The target is an 85-residue chain from Alkalihalophilus, annotated as pyruvate kinase and possibly just one domain of that protein.

Target sequence: MEKYTVDRIEDGQMAVLLKRDDEKISKDVSLDDLPKGISEGDILSIRFDEQGNIVQAKILKVEKEAALKKANDLLEKLRNKNKKS

The binder is an antibody Fv, which starts as: VH: DVQLQESGPSLVKPSQTLSLTCSVTGDSISSKGWSWIRKFPGNRLEYMGYVFNVDNTDYNPSLKSRISITRDTSKNQYYLDLNSVTTEDTATYYCANGNLAYWGQGTLVTVSA VL: DIVLTQSPATLSVTPGNSVSLSCRASQSVSLRLHWYQQKSHESPRLLIKAASNRQSGIPSRFSGSGSGTDFTLSINSVETEDFGMYFCQQDKTANSTFGGGTKLEIK

Predicted complex (target, then binder):
Amino acid sequence: MEKYTVDRIEDGQMAVLLKRDDEKISKDVSLDDLPKGISEGDILSIRFDEQGNIVQAKILKVEKEAALKKANDLLEKLRNKNKKS
Amino acid sequence: DVQLQESGPSLVKPSQTLSLTCSVTGDSISSKGWSWIRKFPGNRLEYMGYVFNVDNTDYNPSLKSRISITRDTSKNQYYLDLNSVTTEDTATYYCANGNLAYWGQGTLVTVSA
Amino acid sequence: DIVLTQSPATLSVTPGNSVSLSCRASQSVSLRLHWYQQKSHESPRLLIKAASNRQSGIPSRFSGSGSGTDFTLSINSVETEDFGMYFCQQDKTANSTFGGGTKLEIK
Repeated sequence: MEKYTVDRIEDGQMAVLLKRDDEKISKDVSLDDLPKGISEGDILSIRFDEQGNIVQAKILKVEKEAALKKANDLLEKLRNKNKKS
Repeated sequence: DVQLQESGPSLVKPSQTLSLTCSVTGDSISSKGWSWIRKFPGNRLEYMGYVFNVDNTDYNPSLKSRISITRDTSKNQYYLDLNSVTTEDTATYYCANGNLAYWGQGTLVTVSA
Repeated sequence: DIVLTQSPATLSVTPGNSVSLSCRASQSVSLRLHWYQQKSHESPRLLIKAASNRQSGIPSRFSGSGSGTDFTLSINSVETEDFGMYFCQQDKTANSTFGGGTKLEIK
């Protein structure tokens, strides 16, 4: 099982997934092949078979919340740095 | 060409469990989500829930205490169990794929003493 | 739950005229709004996926528009085979919901 971030959803039908340990690797997947209720920013655990079909997929809610916190903490750091003259 | 077909009893007594089978041909159920929907008298559709691969089910909250959706990938079938039925569960039951593009023909289940 | 409100409940039209059916969501569903046709004694048939994407085999007189909370199904030059029930459905959330339907009938 490898982890992916839902980078964007195109036309309400396709998810662009970025591999979390190597964001140069992306996959375009139909929302029809994923669990229902997928949103941009969700983190998924996915297993592909040898033909590239999704055989397991799970939404990782705890990991999404942790990633959002990390991003917000970084933005606060950048805002505080920019307040210096 | 995905085809779905419901099977099971057409008459169930109150307080019993309604059990239906959906047989799928033309696609494997092992890698996708599969849904149950029902249509009440008066043309109201209700999404009941779905099963996705391994431990990934989601149920309509109004049914969550009574519903179970399971699958058998070796038979390419998935199932609906609805416990403790009442006459208000009388409806036409449909199986459908996860995005609701392919539907079975529907099966009328009547709950009556 | 996301409530989908369809209007009108019944729409009477003479074949050859055009109609629009409304579906309004209680909160944004983005583009995750789909349209179905159901004729008597048939299963629902997917017409439009993701607000505006007409499915294969669906006549070009059917079109969908909208995003967020306000969606429209348009049927230009209604034909006799178009009479029946029309439902909208959202799958933005895992607990998908349907609208109450619009009955399209001959005037």

The site on the target centres on a short helix, L31 to D33, and the loop after it, L34 to G37. On one side lie D11, G12 and Q13, and on the other I54 leads into a strand running from V55 to K58. Numbering is sequential along each chain and follows no antibody scheme.

All structures and binding outcomes here are computed by a model, with nothing measured in the laboratory. Each variant is built on the best design so far, called the template, and compared with it.

## Variant 1

What happens with heavy-chain V54I and light-chain N53T/S96V?

Prediction: Binding is expected to stay about the same, so the template is unchanged. Light-chain T53 turns a glancing contact with target Q13 into a hydrogen bond, and light-chain V96 newly rests against target K36. In CDR-H2, however, position 54 loses target Q56, and N53 loses its hydrogen bond to the backbone of target A57. The gains and losses may cancel.

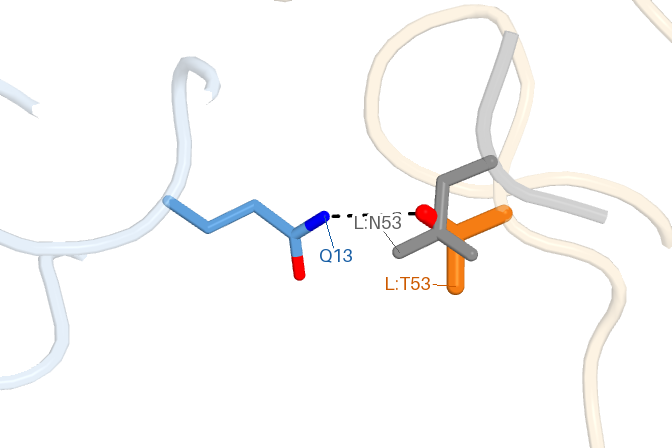
Light-chain N53T beside target Q13, with the old side chain gray, the new one orange and the target blue. In every panel, a dashed line is a polar contact in that particular model; the text counts only contacts that most of the models share.

## Variant 2

How does the antibody fare with heavy-chain F52N/V54T and light-chain A94E?

Prediction: It is predicted to bind far more weakly, and cannot be placed reliably on the target. In the template, heavy-chain F52 covers target D33, L34, P35 and A57. A small, polar asparagine probably cannot replace that ring, though the other mutations also alter residues lying against target Q56 and K36.

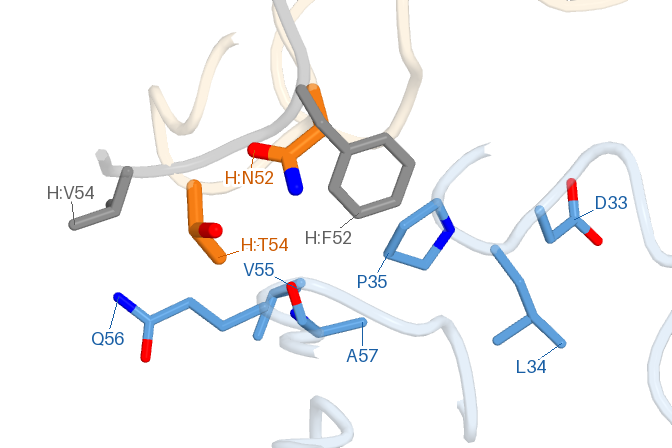
Heavy-chain F52N/V54T laid onto the template's pose, near target D33 to P35 and V55 to A57.

## Variant 3

Do heavy-chain N99L and light-chain L31Q/D91G help or hurt?

Prediction: They are expected to hurt greatly, leaving no dependable complex. Leucine cannot make the hydrogen bond that N99 in CDR-H3 gives target D32. The light chain also gives up a leucine against target D11 and a negative charge near target K36, and any of these losses could matter.

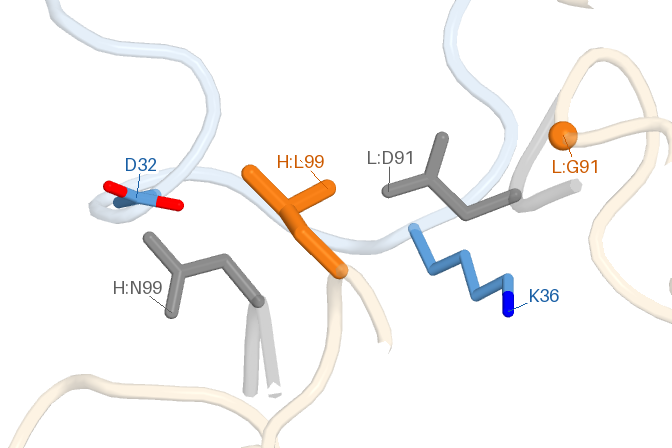
Heavy-chain N99L and light-chain D91G with target D32 and K36.

## Variant 4

What follows from heavy-chain Y50L with light-chain A50N/A94W?

Prediction: This is expected to be a much weaker binder, with an uncertain position. Y50 in CDR-H2 lies against target K36 and hydrogen-bonds to its backbone, a bond leucine cannot supply. The light-chain alanines sit against target Q13 and K36, where larger side chains may not fit.

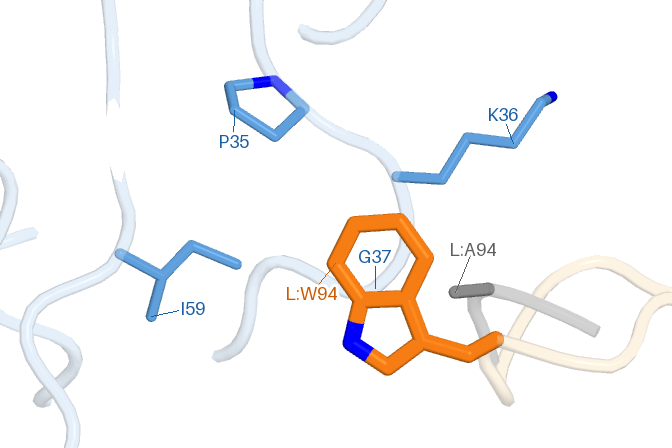
Light-chain A94W overlaid on the template's pose, beside target P35, K36, G37 and I59.

## Variant 5

Suppose the mutations are heavy-chain S31T/Y50S/V54T: what then?

Prediction: The variant is predicted to bind much more weakly, and no clear arrangement emerges. Heavy-chain S31 only grazes target I54 and V55, and replacing heavy-chain V54 is tolerated in variant 1. Suspicion therefore falls on Y50S, since serine is probably too short to reach target K36.

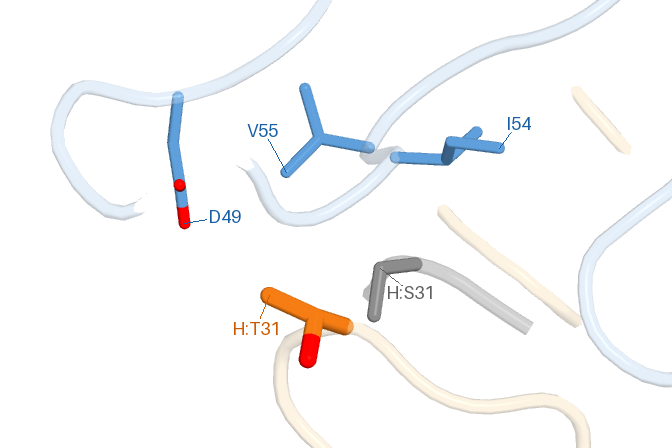
Heavy-chain S31T near target D49, I54 and V55.

## Variant 6

Where do heavy-chain S31F/S35D/F52S and light-chain L31A lead?

Prediction: Far weaker binding is expected, without a trustworthy pose. The two CDR-H1 serines hardly meet the target. F52S and L31A shrink side chains that lie against target D33 to P35 and D11, respectively, so lost packing is a plausible cause.

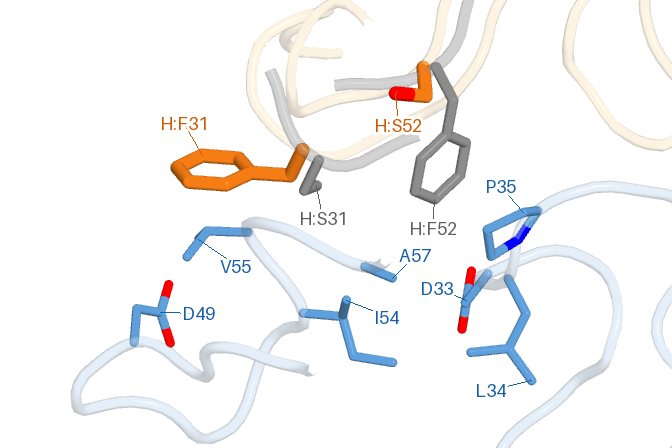
Heavy-chain S31F/F52S set on the template's pose, with target D33 to P35, I54 and V55.

## Variant 7

What should we expect of heavy-chain Y50N/N53R/N99A with light-chain R32T?

Prediction: These mutations are expected to hurt badly. In the template, the four residues hydrogen-bond to target K36, A57, D32 and G12, respectively. The variant cannot be placed with confidence, perhaps because anchors across the whole site change at once.

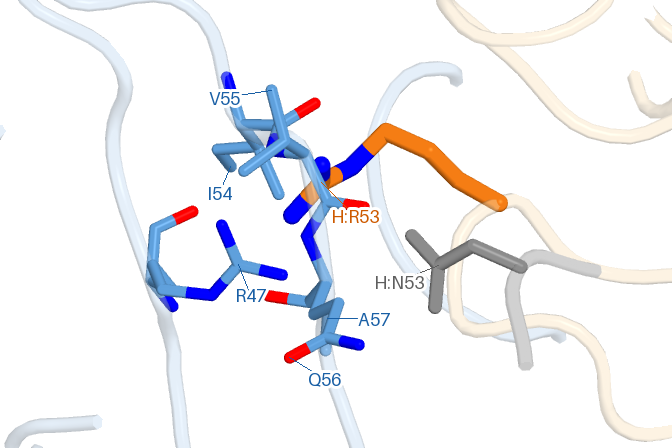
Heavy-chain N53R laid onto the template's pose, near target R47 and I54 to A57.

## Variant 8

How about heavy-chain S30I/N56R with light-chain L31F/D91R?

Prediction: The antibody is predicted to bind far more weakly, and its placement is unresolved. It gives up heavy-chain N56, which hydrogen-bonds to the backbone of target A57. Light-chain D91R also reverses a charge near target K36 and may repel that lysine.

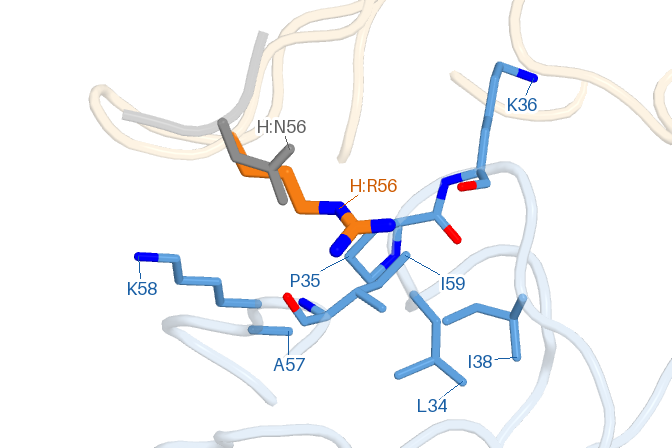
Heavy-chain N56R overlaid on the template's pose, among target L34 to K36 and A57 to I59.

## Variant 9

What do heavy-chain N53L/N56Q and light-chain N53T do together?

Prediction: The variant is predicted to bind more tightly and becomes the template, carrying all three mutations forward. Both heavy-chain asparagines lose their hydrogen bonds to the backbone of target A57, and heavy-chain F52 also slips off that residue. In return, heavy-chain L53 lies along target V55, Q56 and A57, while heavy-chain Q56 only brushes the surface. Light-chain T53 again hydrogen-bonds to target Q13.

Leucine may suit this partly nonpolar strand well enough to outweigh the lost bonds, though no variant tests it alone.

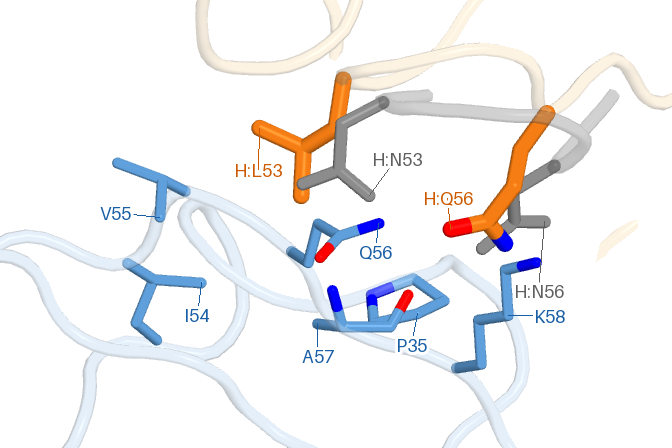
Heavy-chain N53L/N56Q beside target P35 and I54 to K58.

## Variant 10

Does binding change with heavy-chain K32D/Y50T/F52Y and light-chain R32K?

Prediction: A much weaker binder is expected, with no reliable pose. Heavy-chain Y50 leaves target K36, and K32D puts an acid near target D33. In CDR-L1, lysine keeps the charge of R32 but may not reproduce its fit against target G12 and L31.

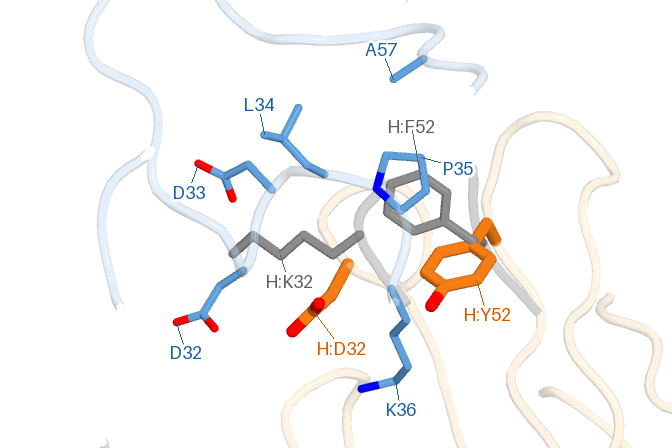
Heavy-chain K32D/F52Y set on the template's pose, near target D32 to K36 and A57.

## Variant 11

What comes of heavy-chain Y50D/N99S with light-chain R32S/A94Y?

Prediction: The set is expected to hurt severely, and the complex is poorly defined. The side chains that hydrogen-bond to target K36, D32 and G12 all become shorter, while a bulky tyrosine replaces the light-chain alanine against target K36. Their separate effects cannot be told apart here.

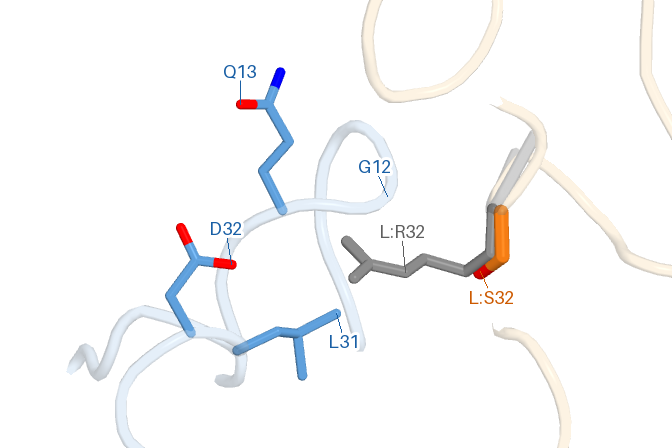
Light-chain R32S laid onto the template's pose, with target G12, Q13, L31 and D32.

## Variant 12

How do heavy-chain Y50P/L53I and light-chain D91E/T93S turn out?

Prediction: This variant is predicted to bind much more weakly. Heavy-chain P50 and I53 lose their predecessors' hold on target K36 and the strand. Light-chain E91 gains a salt bridge to target K36 but comes close to the like charge of target D32, and light-chain S93 remains peripheral. Light-chain R32 moves from target G12 to the backbone of target I38, suggesting a shifted fit that the new salt bridge cannot make up for.

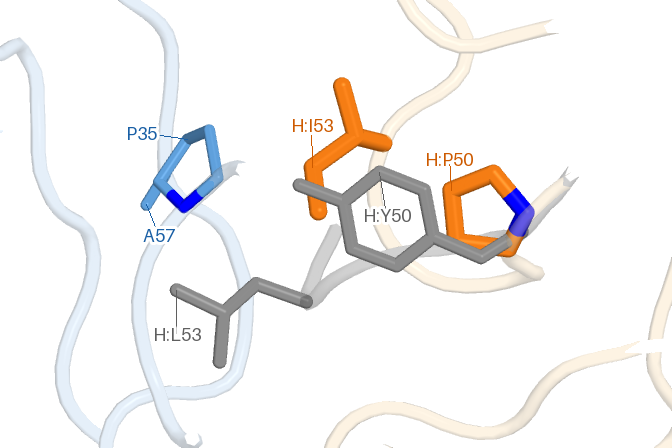
Heavy-chain Y50P/L53I near target P35 and A57, with the template laid onto the variant's pose.

## Variant 13

What if the template takes heavy-chain Y50F/F52Q/Q56D/G98D?

Prediction: It is expected to be a far weaker binder, with no settled position. Y50F keeps the ring but removes the hydroxyl that bonds to target K36, and F52Q removes the ring over target P35. G98 in CDR-H3 bonds to target K36 through its own backbone, so adding a side chain may disturb that approach despite the attractive charge.

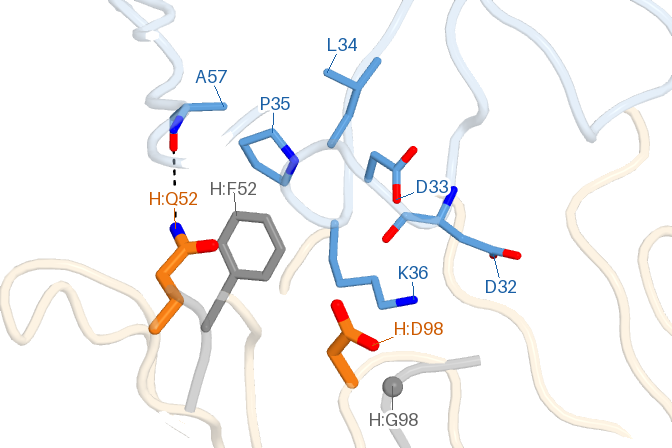
Heavy-chain F52Q/G98D with target D32 to K36 and A57.

## Variant 14

Which way do heavy-chain Y50R/F52R and light-chain T53S move binding?

Prediction: They are expected to hurt a great deal, and no convincing complex appears. Flexible, charged arginines replace both rings over target D33 to K36, probably sacrificing packing while bringing positive charge near the lysine. Whether light-chain S53 can keep the bond to target Q13 is unknown.

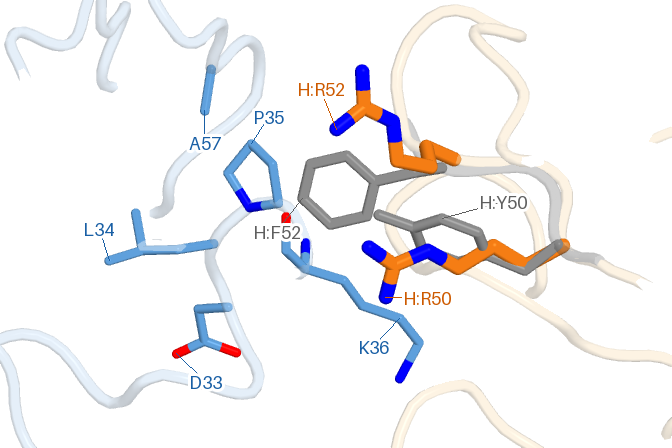
Heavy-chain Y50R/F52R overlaid on the template's pose, beside target D33 to K36 and A57.

## Variant 15

What is the effect of heavy-chain F52Y/L53A/N99K with light-chain K49I?

Prediction: The antibody is predicted to bind far more weakly, its pose in doubt. Alanine trims away most of the heavy-chain leucine on the target strand. Light-chain K49I removes a framework salt bridge to target D32, and a new lysine at heavy-chain 99 does not rescue the combination.

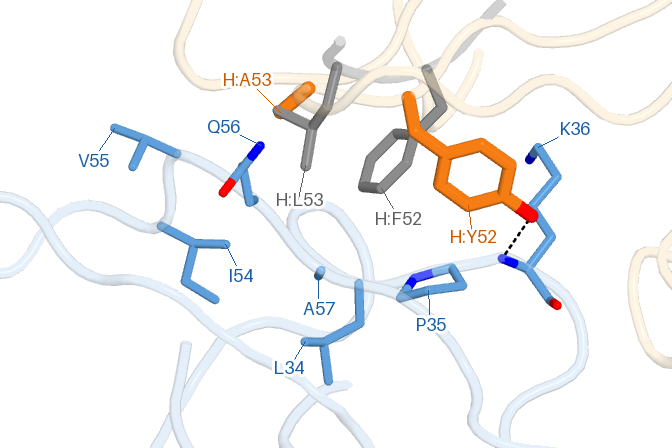
Heavy-chain F52Y/L53A near target L34 to K36 and I54 to A57.

## Variant 16

How does the template respond to heavy-chain S31R/V54I and light-chain S96V?

Prediction: These mutations are expected to help, and all three enter the template. Neither serine has a lasting contact, whereas heavy-chain R31 lies against target N53 and light-chain V96 against target K36. Heavy-chain Y47, in the framework, also regains contact with that lysine. Heavy-chain position 54 leaves target Q56 and only skims target V55.

Lysine has a hydrocarbon stem, which makes valine a reasonable neighbour. Yet V54I and S96V also occur in the neutral variant 1, so the gain may come from heavy-chain R31 or from the altered CDR-H2 background.

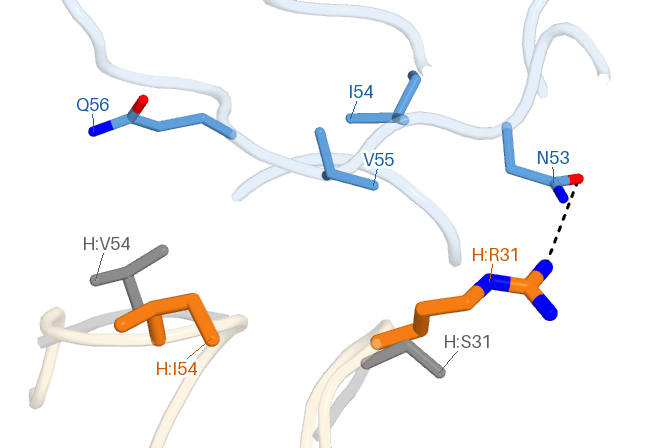
Heavy-chain S31R/V54I beside target N53 to Q56.

## Variant 17

What do we get from heavy-chain L53F/G98W and light-chain T93H?

Prediction: The result is expected to be a much weaker binder, and it cannot be positioned reliably. All three residues grow. Tryptophan may crowd the spot where heavy-chain G98 bonds to target K36, and phenylalanine may fit the strand less well than leucine. Light-chain T93 has only a faint contact with target G37 to lose.

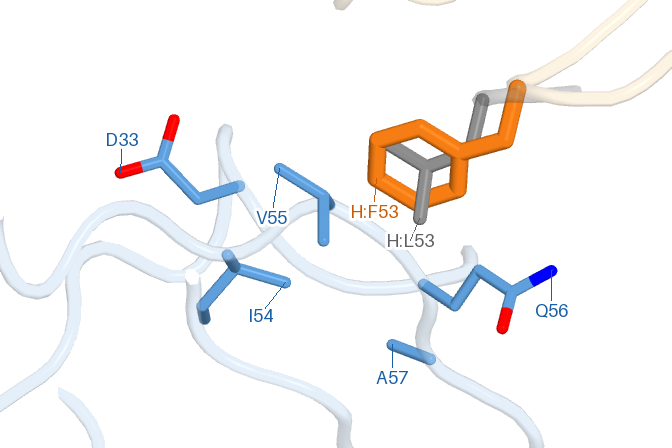
Heavy-chain L53F with target D33 and I54 to A57.

## Variant 18

What happens with heavy-chain S30T/T57E/N99S and light-chain K92Y?

Prediction: The variant is predicted to bind more tightly, and all four mutations are kept. Heavy-chain positions 30 and 57 have no lasting target contact before or after, and light-chain 92 still just grazes target G37. Heavy-chain S99 stays against target D32 but loses the asparagine's hydrogen bond.

These contacts do not explain the gain. It may be indirect, since heavy-chain K32 now forms a salt bridge with target D33, and heavy-chain D55 a hydrogen bond with target Q56.

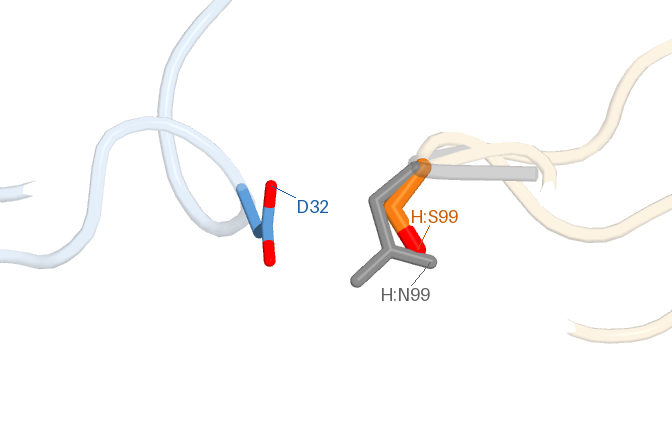
Heavy-chain N99S beside target D32.

## What the target wants

Variant 18 is the best design overall, combining heavy-chain S30T/S31R/N53L/V54I/N56Q/T57E/N99S with light-chain N53T/K92Y/S96V. It is predicted to bind far more tightly than the starting antibody, with moderate confidence in the modelled interface.

Final sequence: VH: DVQLQESGPSLVKPSQTLSLTCSVTGDSITRKGWSWIRKFPGNRLEYMGYVFLIDQEDYNPSLKSRISITRDTSKNQYYLDLNSVTTEDTATYYCANGSLAYWGQGTLVTVSA VL: DIVLTQSPATLSVTPGNSVSLSCRASQSVSLRLHWYQQKSHESPRLLIKAASTRQSGIPSRFSGSGSGTDFTLSINSVETEDFGMYFCQQDYTANVTFGGGTKLEIK

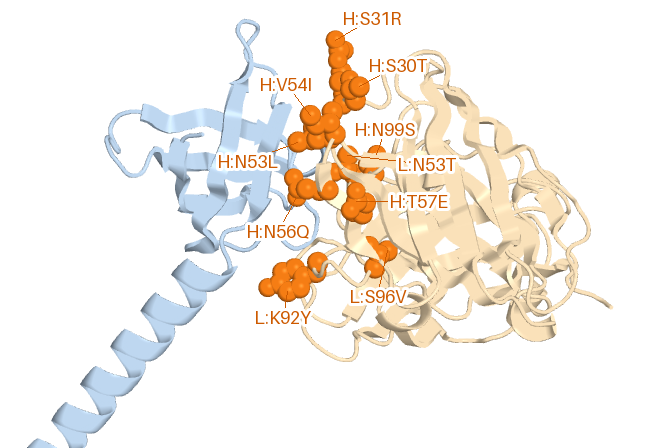
The whole final complex, with the target pale blue, the binder pale orange and side chains that differ from the start as orange spheres.

The predictions favor a binder that surrounds target K36. Heavy-chain Y50 supplies a ring and a hydrogen bond, heavy-chain G98 a backbone hydrogen bond, and light-chain A94 and V96 small nonpolar surfaces. Next to them, the ring of heavy-chain F52 covers target D33 to P35.

Along the target strand, they favor a leucine at heavy-chain 53 with polar neighbours: heavy-chain D55 bonds to target Q56, and heavy-chain Q56 to the backbone of target A57. The target's acidic D32 and D33 pair with lysines, light-chain K49 and heavy-chain K32, while a small serine suffices at heavy-chain 99. Target D11 to Q13 meets nonpolar light-chain L31 and A50, along with hydrogen bonds from light-chain R32 and T53.

The predictions argue against replacing heavy-chain Y50, F52 or G98, replacing light-chain R32 or D91, or enlarging light-chain A94. Every variant that does so is expected to bind far more weakly. Because each carries several mutations, the warning is firmest where it recurs most, at the two aromatic residues of CDR-H2.